# Side-chain choices for a minibinder against a fatty-acid binding protein

How can a small helical protein cover exposed hydrophobic side chains without stranding the polar groups among them? That is the problem posed by this site on a lipocalin/cytosolic fatty-acid binding domain-containing protein from Clupeocephala.

Target sequence: MSKPNYSGTFNMVSQENMENYLGALDINFALRKIVCMLKPTKQIIHDPATGSMRIRTLTTFKNFDMDFQLGKEFTEDLGPVDGRVCQTTVDWEGDKLVCVQKGEKEGRGWTHWLEGDKLRVGDDVERGSTYRASGKR

Starting binder, 88 residues: ELARFLEFIFDKPVGGPGVSEEMIRERLRYAREMLRLLRMLLRELEEQAGGESEEEREEREELIRITRRMIEKARRVIEKAKRLLAQQ

Predicted structure:
Amino acid sequence: MSKPNYSGTFNMVSQENMENYLGALDINFALRKIVCMLKPTKQIIHDPATGSMRIRTLTTFKNFDMDFQLGKEFTEDLGPVDGRVCQTTVDWEGDKLVCVQKGEKEGRGWTHWLEGDKLRVGDDVERGSTYRASGKR
Amino acid sequence: ELARFLEFIFDKPVGGPGVSEEMIRERLRYAREMLRLLRMLLRELEEQAGGESEEEREEREELIRITRRMIEKARRVIEKAKRLLAQQ
């Protein structure tokens, strides 16, 4: 069973309302609107042979960079101004990448999956976000 | 990560054990930038009249209320950070 290669550059093109439509009018909804205003780009470098993955999220506000091995727990710095860290694992669930973040707040994490030239993203704030591969692909 | 960073600006106490002056200054900088973005969002929401359904109007008005609440939270973070830095 081969797994998809997530390498690529993906620009946010939309946020779609999903299961928390209408009933999720809260701070997270406002934060999702702010994320759209920041026009994030995700750059993913995925080496299937080694299981290495690097995910960069580039915005006009702040850039984020994660470098890890799939299936291996690593220490993630959740807030550079806070100094707190969590123990994080990113691994396969079918063809999806599922991140579990263990720290003070349970249930934290994210999911990424591919649909054609689109990268789908799910988390507390970016749930239902869609990024499209850049260029003529 | 981005979402978590944005959440941090509003939810975690400003200052505390192990928090350096540099960390407080950085939090102040990001809180000010967030306040600017929230004010831009509020302006856009308040200018979106015309042609909307009643359901769309209710959603917009609720988002306006939420955005104003976030603005107040950002202002409180800014004021707390400024007070802590002034104690230097």
């Amino acid at each position: 069973m081969s797994k998809p290669n997530y390498s690529g550059t993906f620009n946010m093109v939309s946020q779609e309302n999903m299961e928390n439509y209408l009933g999720a009018l809260d701070i997270n909804f406002a934060l999702r609107k702010i994320v759209c205003m920041l026009k994030p780009t995700k750059q993913i470098i995925h080496d299937p042979a080694t299981g290495s993955m690097r995910i960069r999220t580039l915005t006009t506000f702040k850039n984020f960079d994660m470098d890890f091995q799939l299936g291996k727990e690593f220490t993630e710095d959740l807030g550079p101004v806070d100094g707190r860290v969590c123990q994080t694992t990113v691994d396969w669930e079918g063809d999806k990448l599922v991140c579990v973040q263990k720290g003070e707040k349970e249930g934290r994490g994210w999911t990424h999956w591919l649909e054609g030239d689109k990268l789908r993203v799910g988390d507390d704030v970016e749930r239902g976000s869609t990024y499209r591969a850049s260029g003529k692909r | 990560e981005l979402a978590r960073f944005l959440e941090f600006i509003f939810d975690k106490p400003v200052g505390g054990p192990g928090v350096s002056e540099e960390m407080i200054r950085e939090r102040l900088r990001y809180a000010r930038e967030m306040l600017r973005l929230l004010r831009m969002l509020l302006r856009e929401l308040e200018e979106q009249a015309g042609g909307e359904s009643e359901e769309e109007r209710e959603e917009r008005e609720e988002l306006i209320r939420i955005t104003r609440r976030m603005i107040e939270k950002a202002r409180r973070v800014i004021e707390k950070a400024k007070r802590l830095l002034a104690q230097q």

Every structure and every effect on binding here is computed rather than measured. Edits are always to the binder, and each variant is compared with the working design, the best so far.

## Leu38→Tyr/Glu62→Asn

Problem. What does Leu38→Tyr/Glu62→Asn do to predicted affinity?

Solution. It lowers it sharply. Binder Leu38, in helix 2, rests against target Ile34, and binder Glu62, in helix 3, against target Leu25. The variant cannot be placed reliably, and neither edit can be blamed alone.

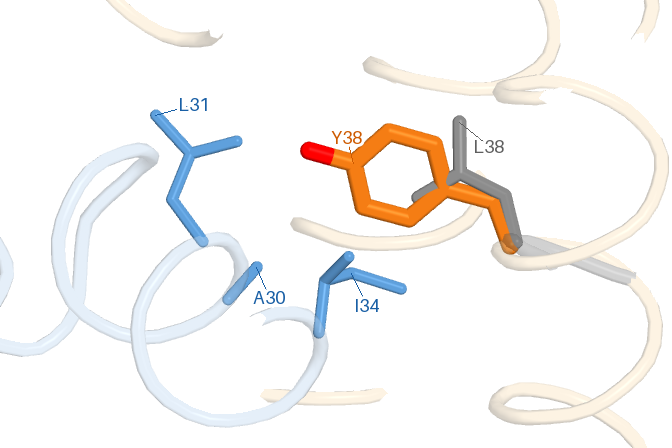
Leu38→Tyr overlaid on the earlier pose, with the old side chain gray, the new one orange, and target Ala30, Leu31 and Ile34 blue. In every panel, a dashed line is a polar contact in that particular model; the discussion ignores those that don't recur across predictions.

## Lys73→Val

Problem. Sort Lys73→Val into one of three bins: stronger binder, weaker binder or no change.

Solution. A much weaker binder is predicted. Binder Lys73, in helix 3, only grazes target Ile27, yet the variant has no dependable binding mode. So small a contact does not explain the loss.

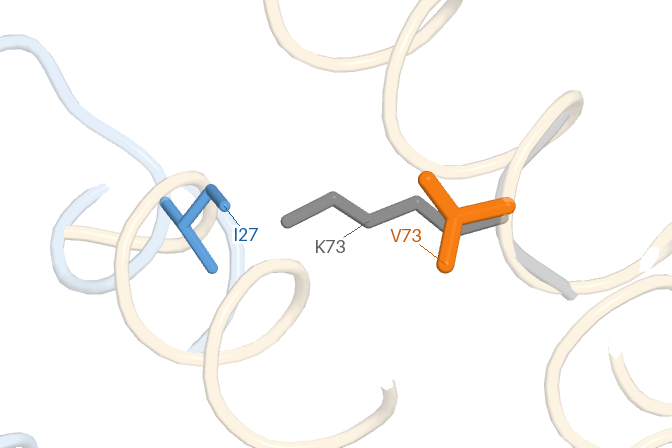
Lys73→Val overlaid on the earlier pose, beside target Ile27.

## Leu2→Gln

Problem. True or false: Leu2→Gln would outperform the working design.

Solution. False, it is predicted to fall far behind. Binder Leu2, in helix 1, nestles against target Val35, Leu38 and Phe64. Glutamine yields no convincing complex, plausibly because its amide suits this oily patch poorly.

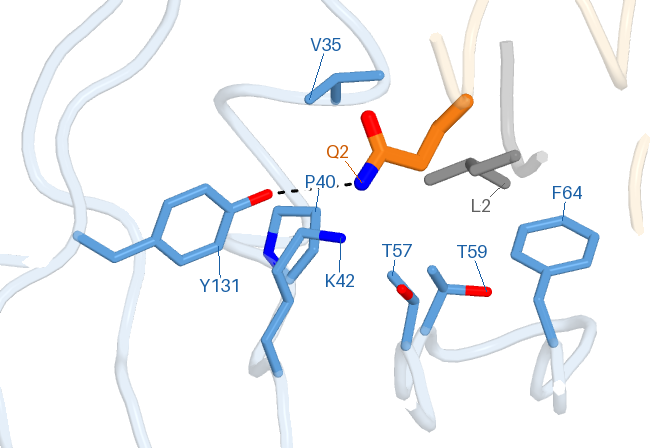
Leu2→Gln, with target residues including Val35, Thr59 and Phe64.

## Leu63→Asn

Problem. Rank Leu63→Asn against the working design: which binds more strongly?

Solution. The variant is predicted to be stronger and becomes the working design. In helix 3, leucine touches target Phe29, Ala30 and Lys33, whereas asparagine keeps only Phe29. The binder shifts: its Ala3 meets target Ile27, its Arg29 hydrogen-bonds to the backbone of target Phe61, and its Glu1 escapes the like charge of target Glu76. The gain may come from this repositioning.

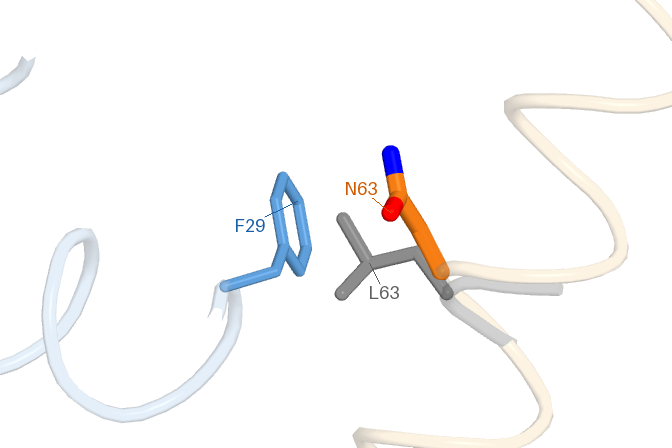
Leu63→Asn beside target Phe29, with the old binder overlaid on the new pose.

## Tyr30→Leu/Asn63→Tyr

Problem. What does Tyr30→Leu/Asn63→Tyr do to predicted affinity?

Solution. It lowers it greatly. Binder Tyr30, in helix 2, lies against target Phe61, and binder Asn63 against target Phe29. No trustworthy pose remains. Losing one ring or accommodating the other could be responsible.

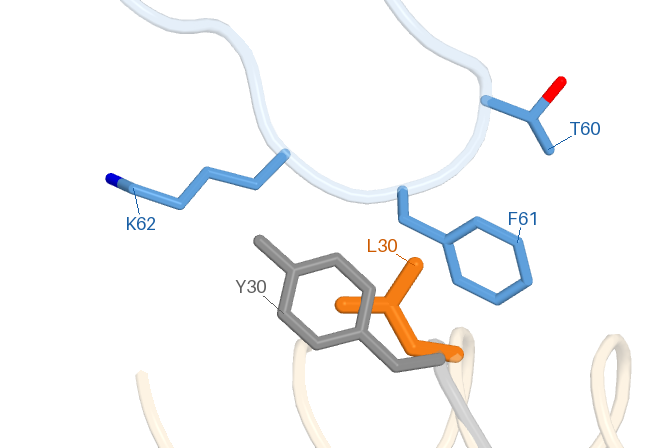
Tyr30→Leu overlaid on the earlier pose, near target Thr60, Phe61 and Lys62.

## Phe10→Leu

Problem. Does Phe10→Leu give a stronger binder, a weaker binder or no change?

Solution. No real change is predicted, so phenylalanine stays. It has no consistent partner at this helix 1 position, and leucine merely brushes target Leu31. Contacts gained and lost elsewhere apparently balance.

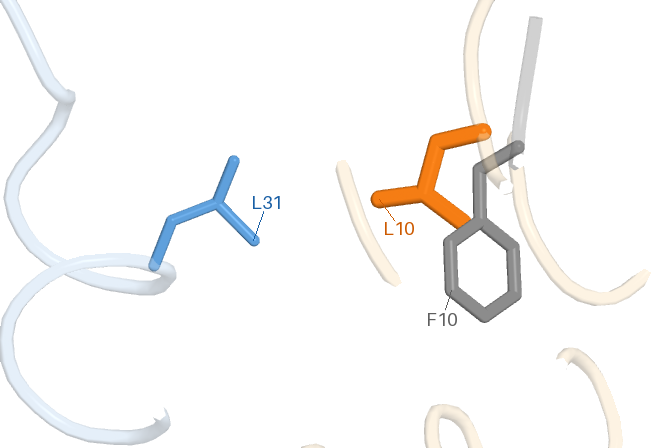
Phe10→Leu beside target Leu31.

## Glu1→Met/Met70→Asp

Problem. True or false: Glu1→Met/Met70→Asp would outperform the working design.

Solution. True, in the prediction, and both edits carry forward. At the binder's N-terminus, glutamate skims target Phe64 and Val81, and methionine only Val81. In helix 3, position 70 trades packing against target Ala30 and Leu31 for a hydrogen bond to target Asn28. A carboxylate suits that amide, but either edit could supply the gain.

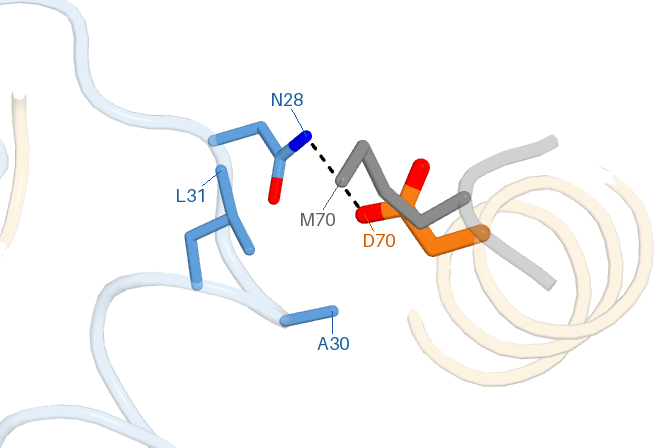
Met70→Asp with target Asn28, Ala30 and Leu31.

## Tyr30→Trp

Problem. Rank Tyr30→Trp against the working design.

Solution. The variant is predicted to bind more strongly, and the edit is kept. Tryptophan retains tyrosine's contacts with target Phe61 and Lys62, reaches target Val81 and hydrogen-bonds to the Phe61 backbone. The indole's broad face and NH donor probably both help.

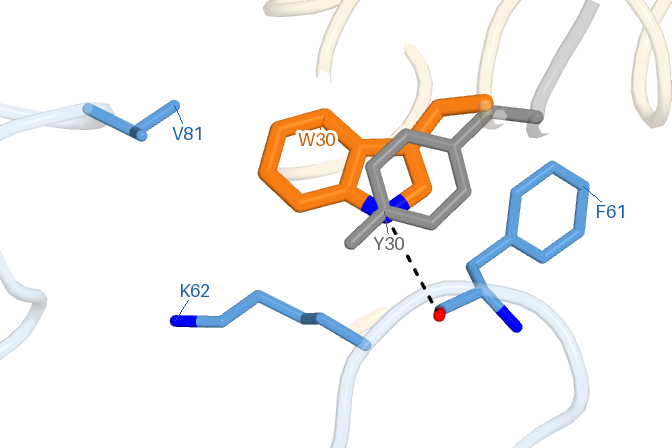
Tyr30→Trp with target Phe61, Lys62 and Val81.

## Leu38→Arg

Problem. What does Leu38→Arg do to predicted affinity?

Solution. It cuts it steeply. Arginine still touches target Ile34, but binder Phe5 and Ile9 lose target Phe61, and binder Leu6 loses Ile34. A larger, more polar residue here may unsettle the hydrophobic packing, consistent with the earlier tyrosine variant.

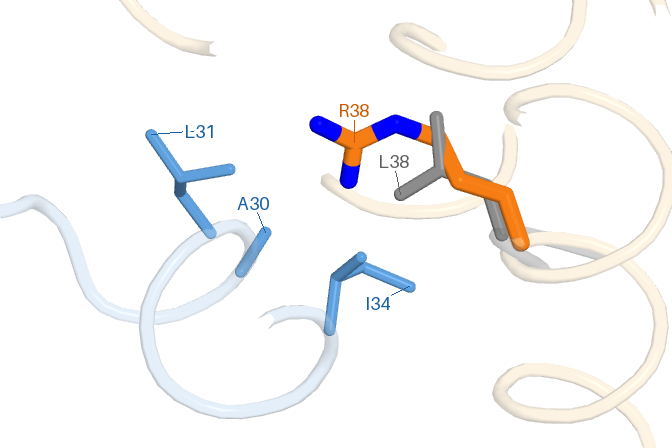
Leu38→Arg with target Ala30, Leu31 and Ile34.

## Met1→Gln

Problem. Sort Met1→Gln: stronger, weaker or unchanged?

Solution. Weaker, by prediction. In the working design, binder Met1 now lies against target Phe64 and Leu78, and glutamine keeps only Phe64. Methionine's nonpolar chain seems the better match for these hydrophobic neighbours.

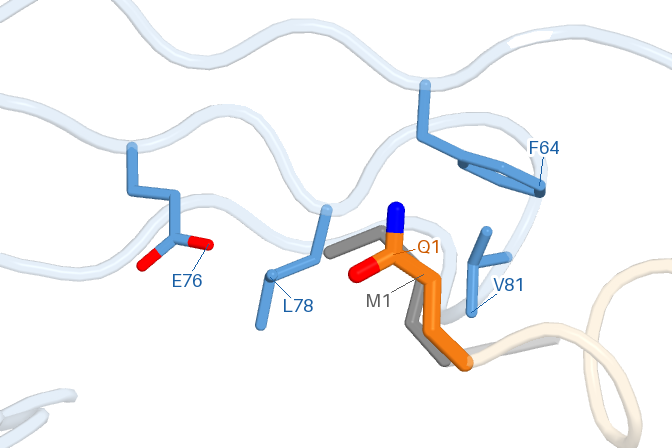
Met1→Gln with target Phe64, Glu76, Leu78 and Val81.

## Leu41→Tyr

Problem. True or false: Leu41→Tyr would bind better than the working design.

Solution. False, it is expected to bind far worse. Binder Leu41, in helix 2, meets target Ala30, Lys33 and Met37. Tyrosine exchanges Met37 for target Phe29, while binder Leu45 loses Phe29 and binder Ile66 loses target Asn28. The ring may crowd its neighbours out.

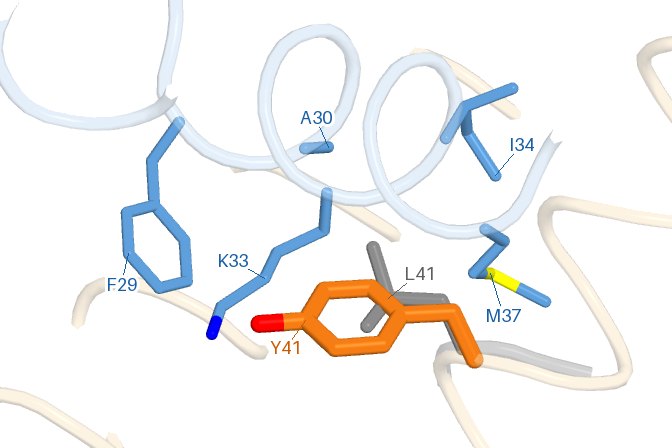
Leu41→Tyr with target Phe29, Ala30, Lys33, Ile34 and Met37.

## Ala3→Met

Problem. Which binds more strongly, Ala3→Met or the working design?

Solution. The prediction favors the working design. Alanine, in helix 1, touches target Ile27, and methionine adds target Leu22 and Val35. However, binder Arg4 loses both Ile27 and its hydrogen bond to the backbone of target Leu25. The added bulk appears to cost more than it earns.

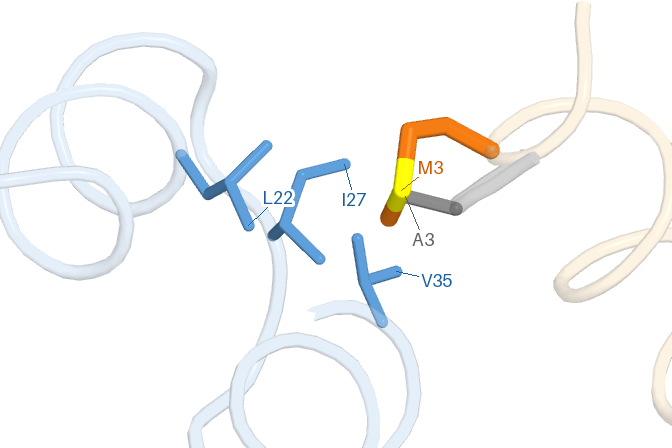
Ala3→Met with target Leu22, Ile27 and Val35.

## Arg29→Tyr

Problem. What does Arg29→Tyr do to predicted affinity?

Solution. It lowers it severely. Binder Arg29, in helix 2, hydrogen-bonds to the backbone of target Thr60 and Phe61. With tyrosine the placement becomes uncertain, perhaps because one hydroxyl cannot replace arginine's multiple donors.

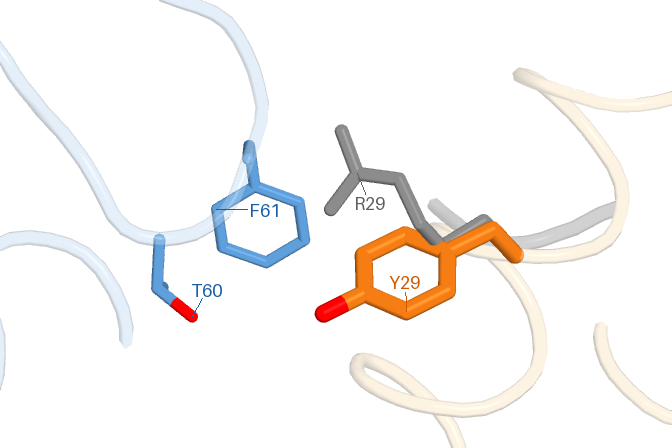
Arg29→Tyr overlaid on the earlier pose, near target Thr60 and Phe61.

## Phe8→Ser

Problem. Which bin fits Phe8→Ser: stronger, weaker or no change?

Solution. No meaningful change is predicted, and the working design stands. Binder Phe8, in helix 1, leans on target Val81, while serine just reaches target Pro80. The ring seems dispensable, perhaps because binder Phe5 and Trp30 also cover Val81.

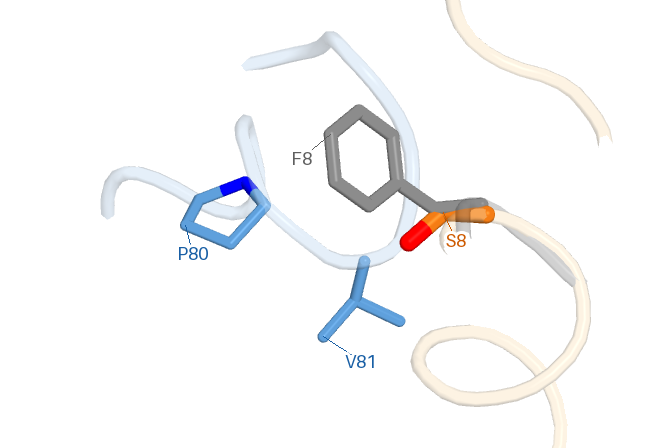
Phe8→Ser with target Pro80 and Val81.

## Ala3→Arg/Phe8→Leu

Problem. True or false: Ala3→Arg/Phe8→Leu would outperform the working design.

Solution. False, it is predicted to underperform. Binder Arg3 keeps target Ile27 and hydrogen-bonds to the backbone of target Leu25, but binder Arg4 loses those same contacts. Binder Leu8 lets go of target Val81. The earlier single edits point to bulk at position 3, though this pair cannot establish that.

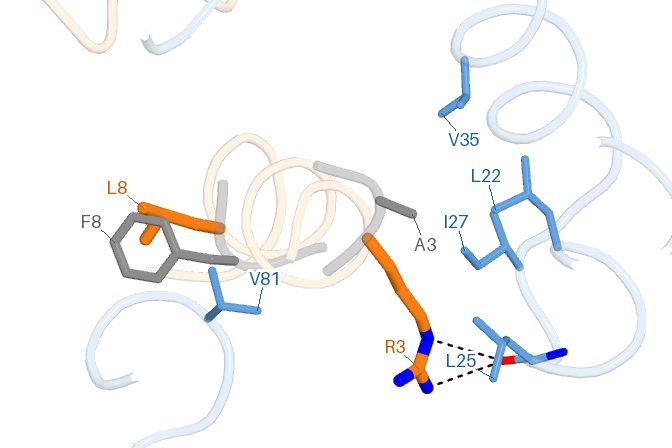
Ala3→Arg/Phe8→Leu, with target residues including Leu25, Ile27 and Val81.

## Asp70→Leu

Problem. Rank Asp70→Leu against the working design.

Solution. The working design is predicted to bind far more strongly. Leucine cannot make aspartate's hydrogen bond to target Asn28, and the variant finds no reliable fit. This suggests that the polar contact matters.

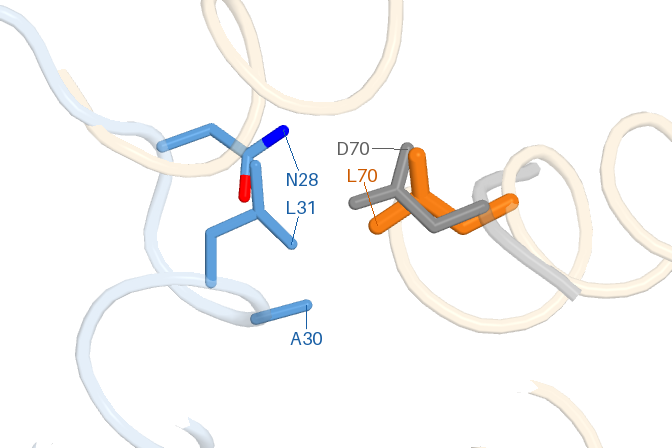
Asp70→Leu overlaid on the earlier pose, near target Asn28, Ala30 and Leu31.

## Phe10→Leu/Arg57→Glu

Problem. What does Phe10→Leu/Arg57→Glu do to predicted affinity?

Solution. Nothing meaningful, so neither edit is kept. Binder Phe10 now rests on target Leu31, and leucine does likewise. Position 57, in helix 3, makes no lasting target contact with either charge.

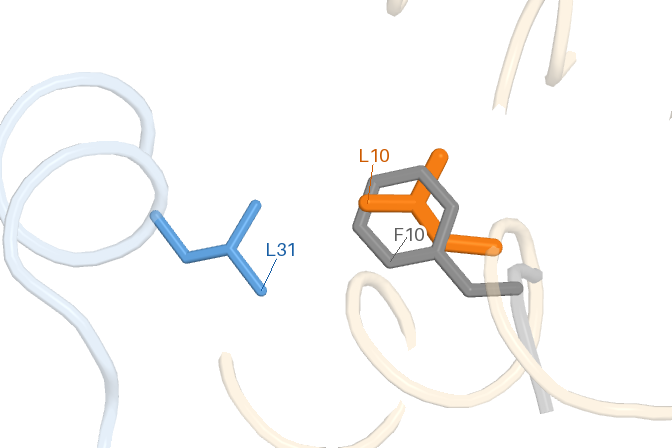
Phe10→Leu beside target Leu31.

## What this target wants

The best design carries Glu1→Met/Tyr30→Trp/Leu63→Asn/Met70→Asp. Its interface is confidently modelled, and its predicted binding is far better than that of the starting design.

Final sequence: MLARFLEFIFDKPVGGPGVSEEMIRERLRWAREMLRLLRMLLRELEEQAGGESEEEREEREENIRITRRDIEKARRVIEKAKRLLAQQ

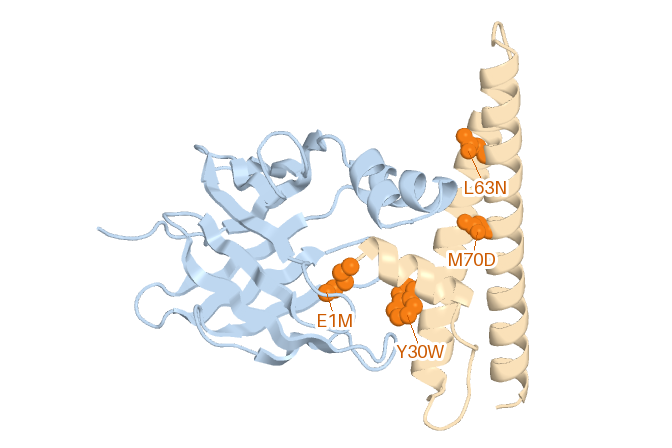
The final complex, with the target pale blue, the binder pale orange and the edited side chains as orange spheres.

The predictions favor a closely fitted hydrophobic core. On the binder, that means Met1 and Leu2 against target Phe64, Trp30 against target Phe61 and Val81, and Leu38 and Leu41 along the target helix bearing Ile34 and Met37. They also favor specific polar residues: binder Arg29 donating to the target's Thr60–Phe61 backbone, binder Asp70 accepting from target Asn28, and a compact asparagine at position 63 beside target Phe29.

Binder positions 8, 10 and 57 appear to tolerate the changes tried. The predictions argue against bulk at position 3, glutamine at 1 or 2, larger and more polar residues at 38 or 41, and valine at 73. They also suggest checking any new contact against what its neighbours lose.